# Substitutions in a nanobody against a Bacteroidota toxin

The target is a toxin from Bacteroidota, or possibly one domain of it.

Target sequence: MAKIVFTNKAKQDLQQIWNYTYDTWSEKQADKYFEDIIARCNNLEYNFERGKDYSKLIPNLKGVKCNRHIIFYRILAQQVIEIARILHEEMDIENHLIN

Starting nanobody, numbered sequentially along the chain: EVQLVESGGGLVQPGGSLRLSCAASGRTSLIQSMAWFRQAPGQEREFVAGINVKSGSTLYADSVRGRFTNSRDNSKNTLYLQMNSLRAEDTAVYYCAANLYAVTGYTFEPSDFDYWGQGTLVTVSS

Computed backbone of the complex, before any changes:
Amino acid sequence: MAKIVFTNKAKQDLQQIWNYTYDTWSEKQADKYFEDIIARCNNLEYNFERGKDYSKLIPNLKGVKCNRHIIFYRILAQQVIEIARILHEEMDIENHLIN
Amino acid sequence: EVQLVESGGGLVQPGGSLRLSCAASGRTSLIQSMAWFRQAPGQEREFVAGINVKSGSTLYADSVRGRFTNSRDNSKNTLYLQMNSLRAEDTAVYYCAANLYAVTGYTFEPSDFDYWGQGTLVTVSS
């Protein structure tokens, strides 16, 4: 079992996703999608080993998909999972991960 | 975008009771967990009681288990801490905290929370 933590950038990514969804559809849809992403992140507590390997971009980086976004995370020592970024699948992933 | 306001602190004799309230406003529908922390002079903030807002599950520090009850009124977005059998060592500033992100349910650390209230002072003295 692993503790889930969020970087400041990942929190900002989530806020931006909420804002975009709110502007495009509705507050109800924005809340729902936010909660779906959070639930997917919490699911990593038990299955963090199954993510796609992104270590060629950043050491120890993995990713899992939630709808149209990819949740990027790192497995840290002592059973901590750090949510590093949450980026739309159509973004220039390498550029957004480095910057 | 979440504001938390504590109330209910005060002076009480050992063995007495107090009920603290924490009113949440703003984007409260996204709150994943809420918790009470306390800080005595010269000490770090200490976890007291937490609640998973979605499941209703509660967790208590060993030092308060059986004496304090954490509860939430979803219709008012208000977290309550009923404190019974108060002791001098319960004297502290009590803080309400909220987290919009992850809830593991195993430990609640101050760094897990992004939103904090101003605190309310509880003094247990004869």

All structures here are computer models, and every effect on binding is predicted from them rather than measured.

## D to Q at position 114

Binder D114, in CDR3, forms a salt bridge with target K11. What happens when glutamine takes its place?

Computed binding goes down, and the variant has no reliable pose. Glutamine can form hydrogen bonds but is uncharged, so the lost attraction to lysine is the likely cause.

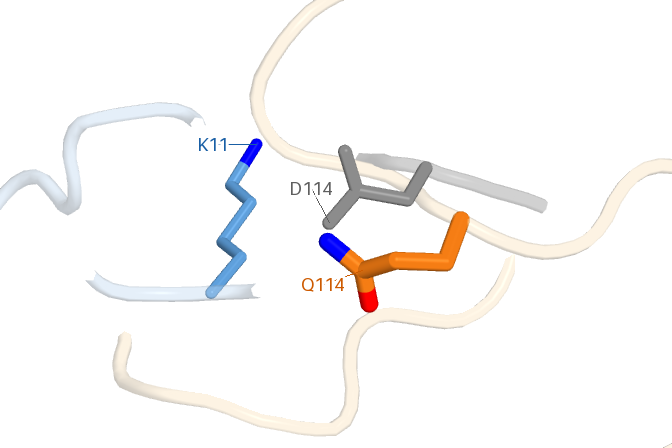
D to Q at position 114 beside target K11, with the old side chain gray, the new one orange and the target blue. In every panel, a dashed line is a polar contact in that particular model; the description keeps to bonds found in a majority of the models.

## Y to T at position 101, A to Y at 102, T to W at 104

In CDR3, binder Y101 rests against target F6, K11, L14 and I38, binder A102 against target I4 and F6, and binder T104 against target K3. What does rearranging the bulk here do?

It is expected to reduce affinity. The model cannot place this variant with confidence. Removing the ring at 101 may leave a cavity, and the new rings may crowd the target, but these effects cannot be separated.

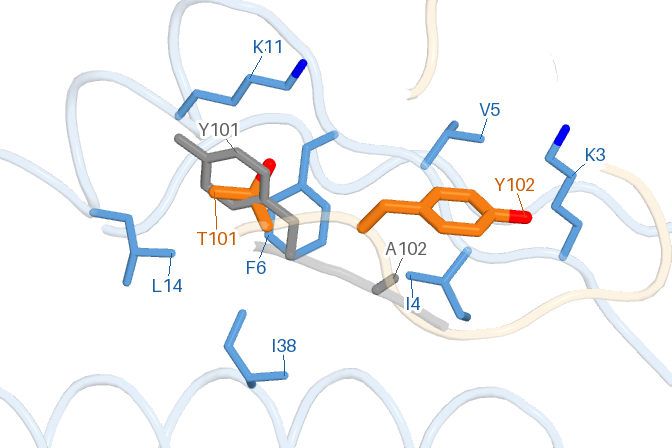
Y to T at position 101 and A to Y at 102, with target I4, F6, K11, L14 and I38.

## S to K at position 29, K to Y at 54, Y to Q at 101

Binder S29 in CDR1 hydrogen-bonds to target D31, binder K54 in CDR2 forms a salt bridge with target E35, and binder Y101 fills the largely nonpolar patch around target L14. How does a change in all three loops fare?

The combination is predicted to be harmful, and no dependable pose emerges. Losing the charge at 54 or the ring at 101 could each contribute.

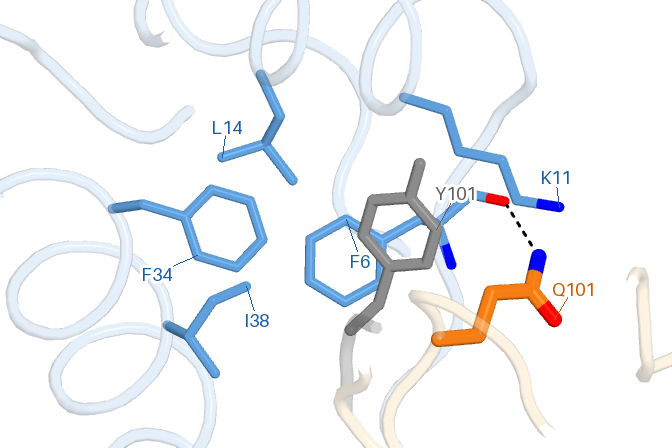
Y to Q at position 101, with target F6, K11, L14, F34 and I38.

## E to Y at position 109

Binder E109, in CDR3, only grazes target K3. Does a tyrosine here make a difference?

Computed binding holds about steady, so the starting nanobody remains the best design so far. Tyrosine also just grazes that lysine, suggesting that this position lies at the edge of the interface.

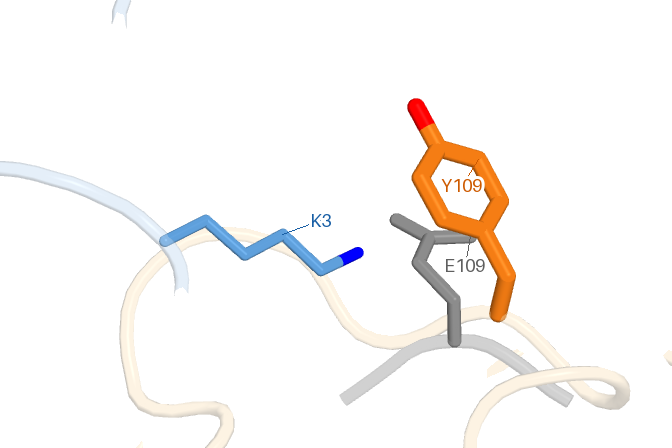
E to Y at position 109 near target K3.

## L to E at position 30

Binder L30, in CDR1, lies against target D31 and F34. What follows from making it glutamate?

Computed binding drops, and the pose becomes uncertain. A negative charge probably suits neither neighbor, since aspartate repels it and phenylalanine favors a nonpolar partner.

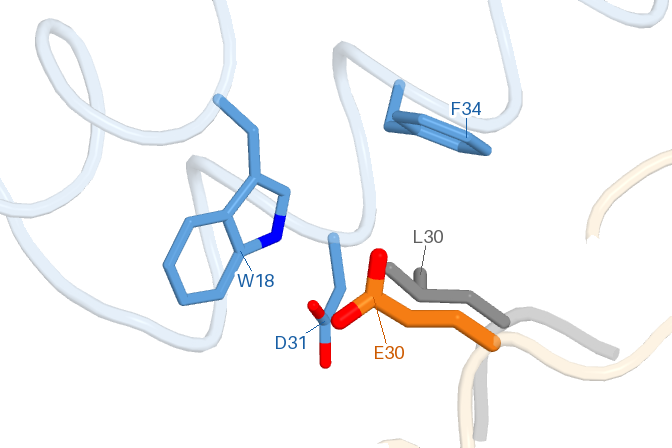
L to E at position 30 near target W18, D31 and F34, with the variant overlaid on the earlier pose.

## T to G at position 104

Binder T104 leans on target K3. What if its side chain is removed?

The substitution is predicted to be harmless, but offers no gain and is not kept. Glycine makes only faint contact with target A2, I4, N42 and E45. The threonine apparently contributes little in the starting design.

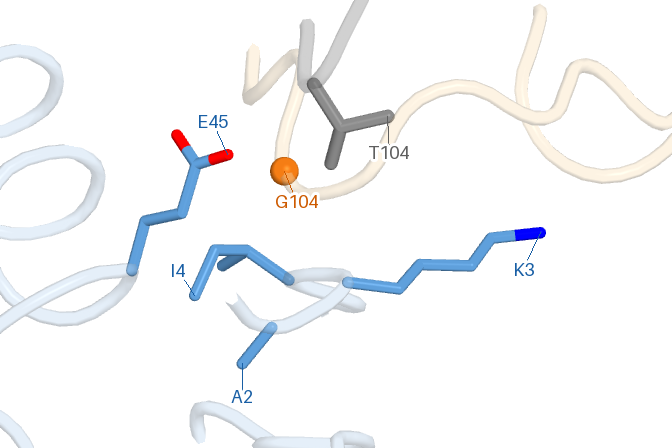
T to G at position 104, with target A2, K3, I4 and E45.

## L to Q at position 100, Y to F at 101, Y to G at 106

In CDR3, binder L100 touches target F34, binder Y101 occupies the patch around target L14, and binder Y106 touches target M1. What is their combined effect?

Predicted affinity is essentially unchanged, and the variant is set aside. Binder Q100 and F101 keep the old contacts, while G106 has no lasting one. The ring at 101 may matter more than its hydroxyl, although opposing effects could be canceling.

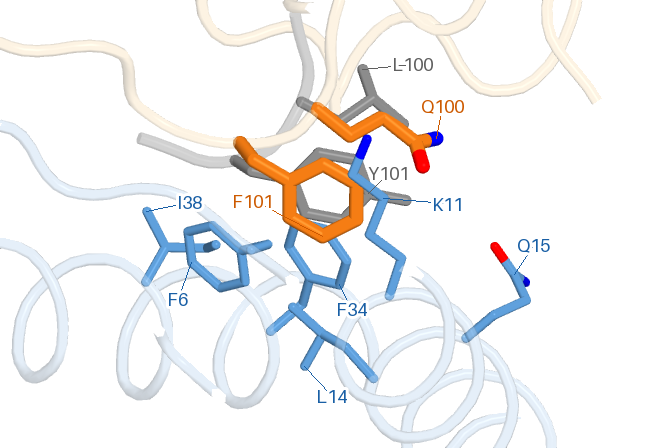
Y to F at position 101 and L to Q at 100, with target F6, K11, L14, F34 and I38.

## T to S at position 107

Binder T107, in CDR3, brushes target K3. How does the smaller serine compare?

Computed binding hardly moves, and threonine stays. Serine makes no consistent contact, but there was probably little to lose.

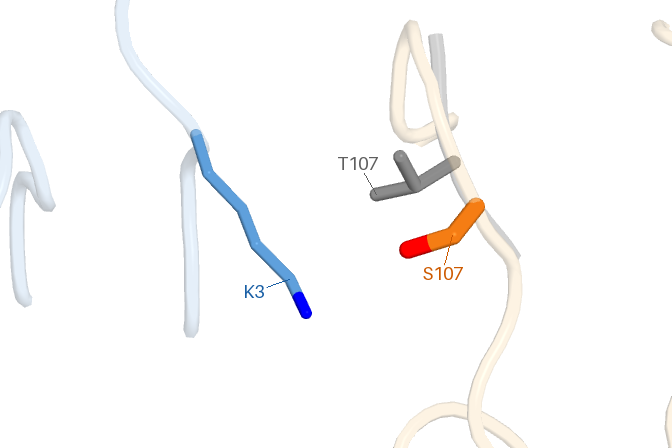
T to S at position 107 near target K3.

## A to G at position 102

Binder A102 sits against target I4 and F6. What does deleting its methyl group do?

The substitution is expected to enhance affinity, and this variant becomes the best design so far. Binder G102 itself only skims target N42, but the backbone of binder Y101 gains a hydrogen bond to that residue. Binder R27 also gains contact with target E27 and a salt bridge with target D31. Glycine's small size and flexibility may let CDR3 settle differently against the toxin.

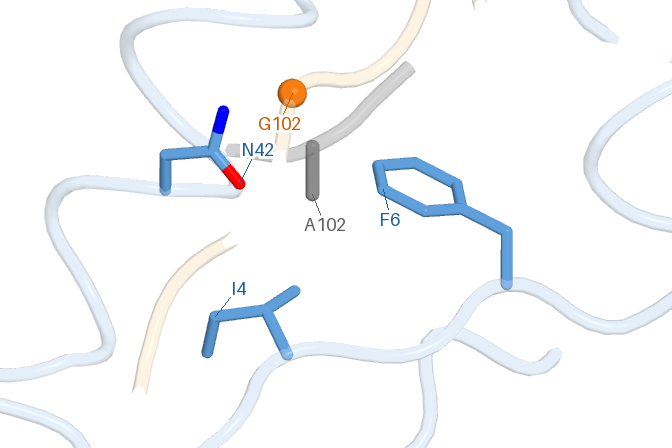
A to G at position 102, with target I4, F6 and N42.

## V to L at position 53, N to T at 99, T to Y at 107

Binder V53 in CDR2 and N99 in CDR3 make no regular contact with the target. Binder T107 now hydrogen-bonds to target K3 through both backbone and side chain. How do these substitutions fare together?

Computed binding goes up, and all three are carried forward in the best design so far. Binder L53 and T99 still lack steady target contacts. Binder Y107 keeps the backbone bond and lies against target K3, whose long side chain can suit an aromatic ring. Meanwhile binder R27 trades target E27 and D31 for a hydrogen bond to target Q15. The tyrosine is a plausible source of the gain, but it is not tested alone.

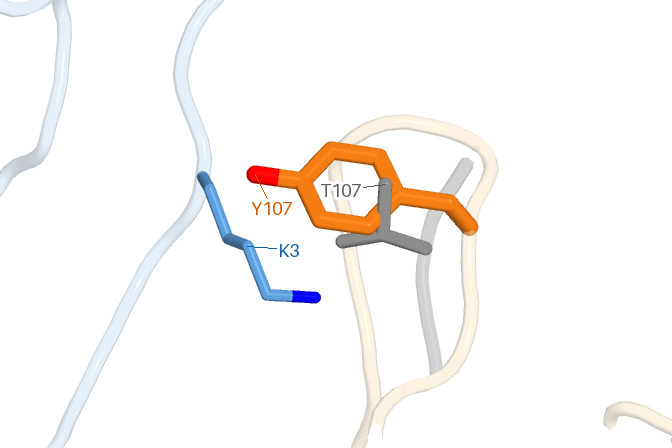
T to Y at position 107 beside target K3.

## R to K at position 27

Binder R27, in CDR1, hydrogen-bonds to target Q15 and rests on target W18. How does the other long, positive side chain perform?

The swap is predicted to be neutral, so arginine is retained. Lysine forms salt bridges with target E27 and D31 instead. Elsewhere, binder D114 gains packing against target K11, and binder G105 loses its backbone hydrogen bond to target E45. The gains and losses seem to balance.

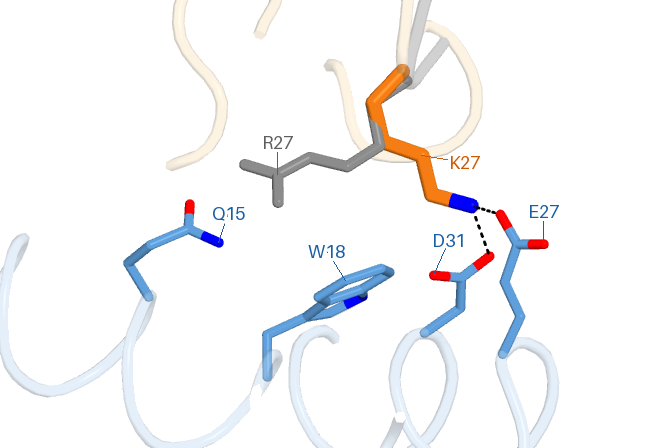
R to K at position 27, with target Q15, W18, E27 and D31.

## S to E at position 29, V to Q at 103, Y to Q at 107

Binder S29 hydrogen-bonds to target D31. In CDR3, binder V103 grazes target K3, which binder Y107 holds by backbone bonding and packing. What do these replacements bring?

They are expected to reduce affinity. Binder E29 puts a negative charge near target D31, binder Q103 only brushes target I4 and N42, and binder Q107 disengages. Binder T104 also loses its packing on target N42, and binder G105 its bond to target E45. Repulsion and a loosened CDR3 probably both contribute.

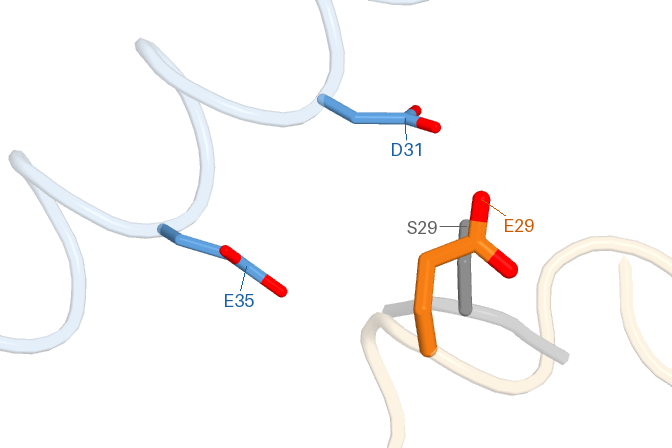
S to E at position 29, with target D31 and E35.

## Y to F at position 101, Y to D at 106, Y to H at 107

Binder Y101 contacts target F6, K11, L14, F34 and I38, and its backbone bonds to target N42. Binder Y106 touches target M1, and binder Y107 holds target K3. What happens when all three tyrosines change?

Computed binding goes down. Binder F101 keeps most of the packing but loses target F34 and N42. Binder D106 has no stable contact, H107 only grazes target K3, and binder G105 loses its bond to target E45. Since phenylalanine was tolerated in an earlier combination, suspicion leans toward 106 and 107, without proof.

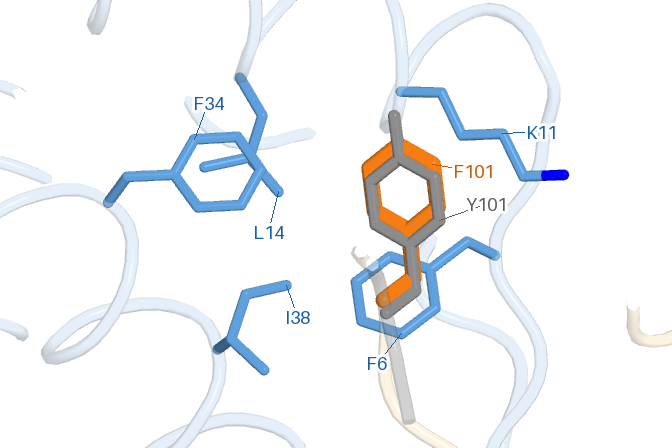
Y to F at position 101, with target F6, K11, L14, F34 and I38.

## R to H at position 27, L to W at 100, T to P at 104

Binder R27 meets target Q15 and W18, and binder L100 meets target F34. Binder T104 now hydrogen-bonds to target A2, K3 and I4, and nestles against target I4, N42 and E45. What is the effect of a ring at each position?

Computed binding falls sharply, leaving no trustworthy pose. Proline has neither a backbone NH nor a hydroxyl to sustain the bonding at 104, and tryptophan may be too large at 100. No single substitution can be blamed.

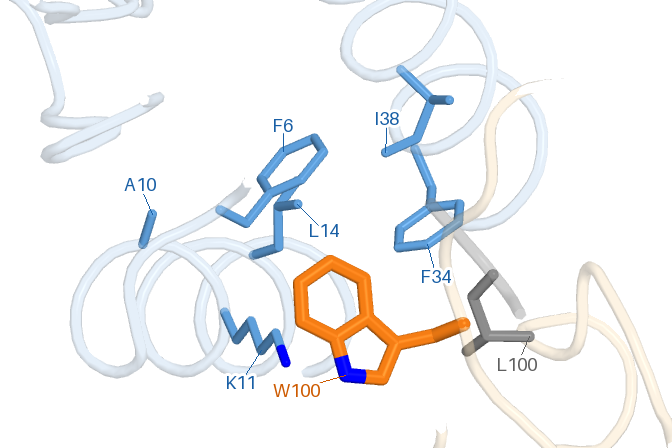
L to W at position 100, with target F6, K11, L14, F34 and I38.

## Y to R at position 101

Binder Y101 spans target F6, K11, L14, F34 and I38 and makes a backbone bond to target N42. How does arginine fare there?

It is predicted to be very harmful, and the model finds no convincing placement. A charged group in this mostly nonpolar patch, close to a target lysine, is probably a poor replacement for an aromatic ring.

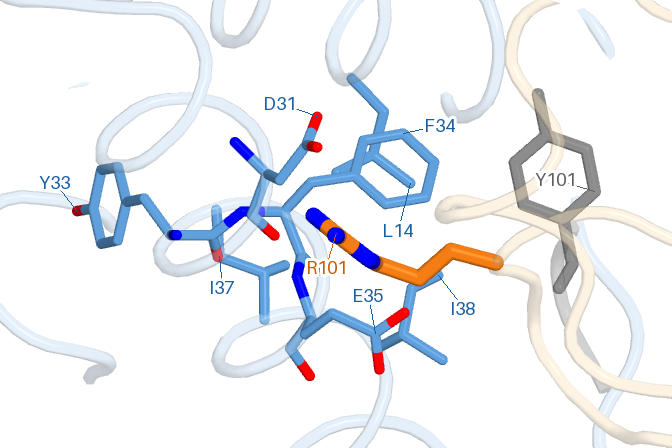
Y to R at position 101 near target L14, F34, E35 and I38, with the variant overlaid on the earlier pose.

## Y to G at position 106

Binder Y106 rests on target M1. What does glycine do here as a lone substitution?

Computed binding rises substantially, making this the best design so far. Glycine only skims target M1 and E45, and binder T104 loses its hydrogen bond to the backbone of target A2, so the contacts do not explain the gain. Less bulk or a freer backbone may ease the loop's fit. The same substitution appeared in a neutral variant earlier, so its benefit may depend on the surrounding sequence.

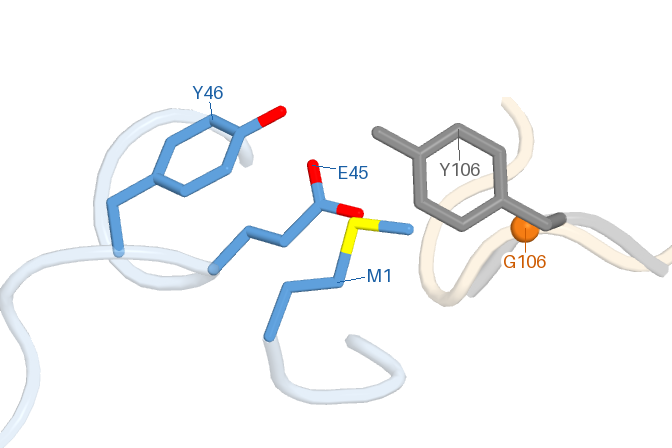
Y to G at position 106, with target M1, E45 and Y46.

## D to P at position 112

Binder D112, in CDR3, forms a salt bridge with target K3. What happens with proline?

Affinity is expected to fall steeply. Proline makes no steady contact, and the backbone hydrogen bonds from binder Y101, T104 and G105 to target N42, K3 and E45, respectively, disappear. The damage therefore seems to go beyond the lost charge, perhaps because proline reshapes the loop.

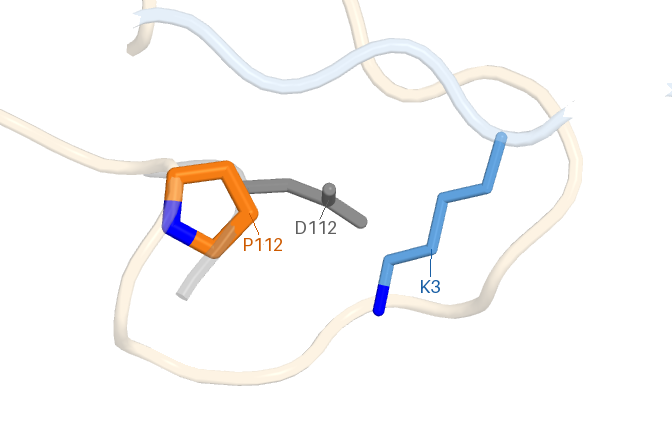
D to P at position 112 beside target K3.

## Y to F at position 101, T to S at 104, G to S at 105

Binder Y101 covers the patch around target L14 and bonds to target N42. Binder T104 hydrogen-bonds to target K3 and I4 and fits against target I4, N42 and E45, while the backbone of binder G105 bonds to target E45. How do these chemically modest changes add up?

Together they are predicted to be strongly harmful. Binder F101 keeps its packing and adds target F34, but loses the bond to target N42. Binder S104 touches and hydrogen-bonds to target E45 alone, and binder S105 shifts to target K3. The likely cost is the disrupted backbone bonding, though no one substitution is isolated.

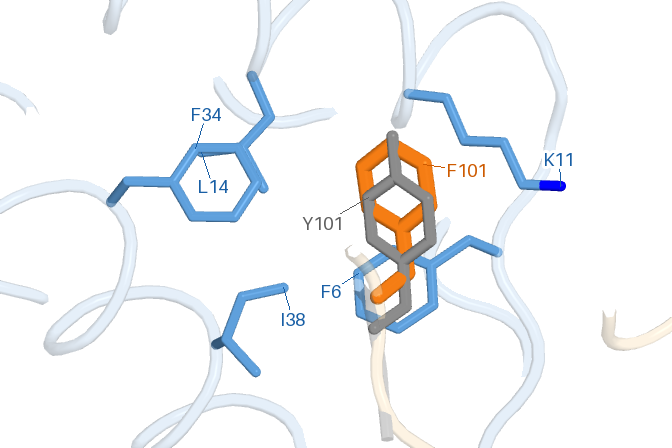
Y to F at position 101, with target F6, K11, L14, F34 and I38.

## G to L at position 105, G to N at 106, Y to E at 107

Binder G105 bonds to target E45, binder G106 skims target M1 and E45, and binder Y107 holds target K3. What comes of replacing this whole stretch?

Computed binding drops by a wide margin. None of the new residues keeps a steady contact, not even glutamate with the target's lysine. Binder Y101 also loses its bond to target N42, and binder T104 its bond to target K3 and packing on target I4. The loop's shape may depend on the glycines, the tyrosine or both.

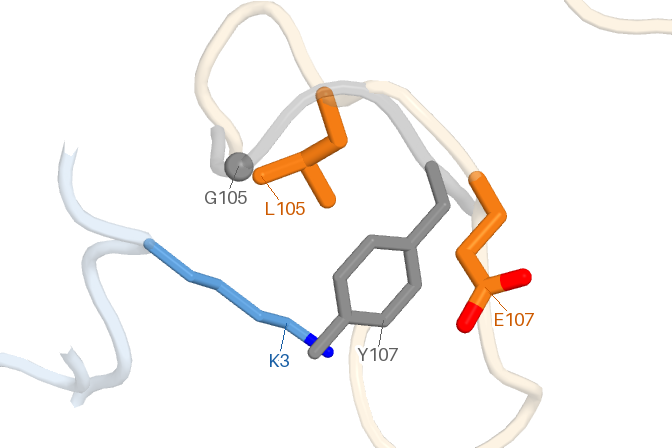
G to L at position 105 and Y to E at 107 near target K3, with the old binder overlaid on the new pose.

## The resulting design and what the target favors

The best design overall carries V to L at position 53, N to T at 99, A to G at 102, Y to G at 106 and T to Y at 107. Its computed binding is far above that of the starting nanobody, and its interface is modeled with confidence.

Final sequence: EVQLVESGGGLVQPGGSLRLSCAASGRTSLIQSMAWFRQAPGQEREFVAGINLKSGSTLYADSVRGRFTNSRDNSKNTLYLQMNSLRAEDTAVYYCAATLYGVTGGYFEPSDFDYWGQGTLVTVSS

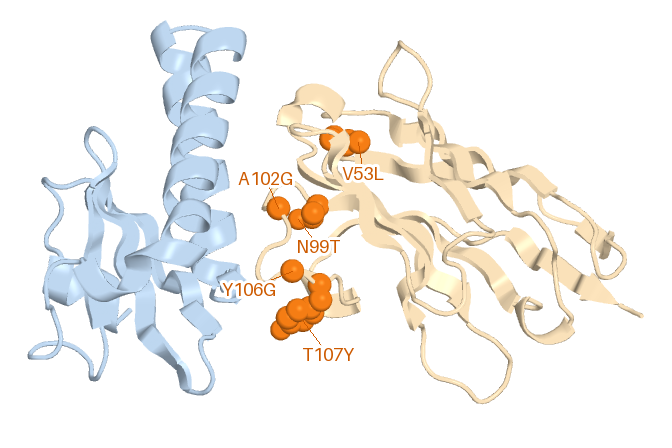
The whole final complex, with the target pale blue, the binder pale orange and side chains that differ from the start as orange spheres.

The predictions favor an aromatic ring at binder position 101, against target F6, K11, L14 and I38, with tyrosine the best supported choice. Nearby, binder L30 and L100 cover target F34, and binder Q32 meets target I38. Aspartates at binder 112 and 114 pair with target K3 and K11, while binder K54 pairs with target E35. Binder S29 offers a small hydrogen-bonding partner for target D31, and position 27 accepts arginine or lysine.

The models also favor glycine at binder 102 and 106, where less side chain gives higher computed binding. In that setting, binder T104, G105 and Y107 lay backbone hydrogen bonds onto target K3 and E45, and the threonine and tyrosine add packing. Support for these three residues comes from combined substitutions.

The predictions argue against a positive charge at binder 101, a negative charge near target D31, removing the charge at binder 114, proline at 112, and changes that disturb the backbone bonding from 101 to 107.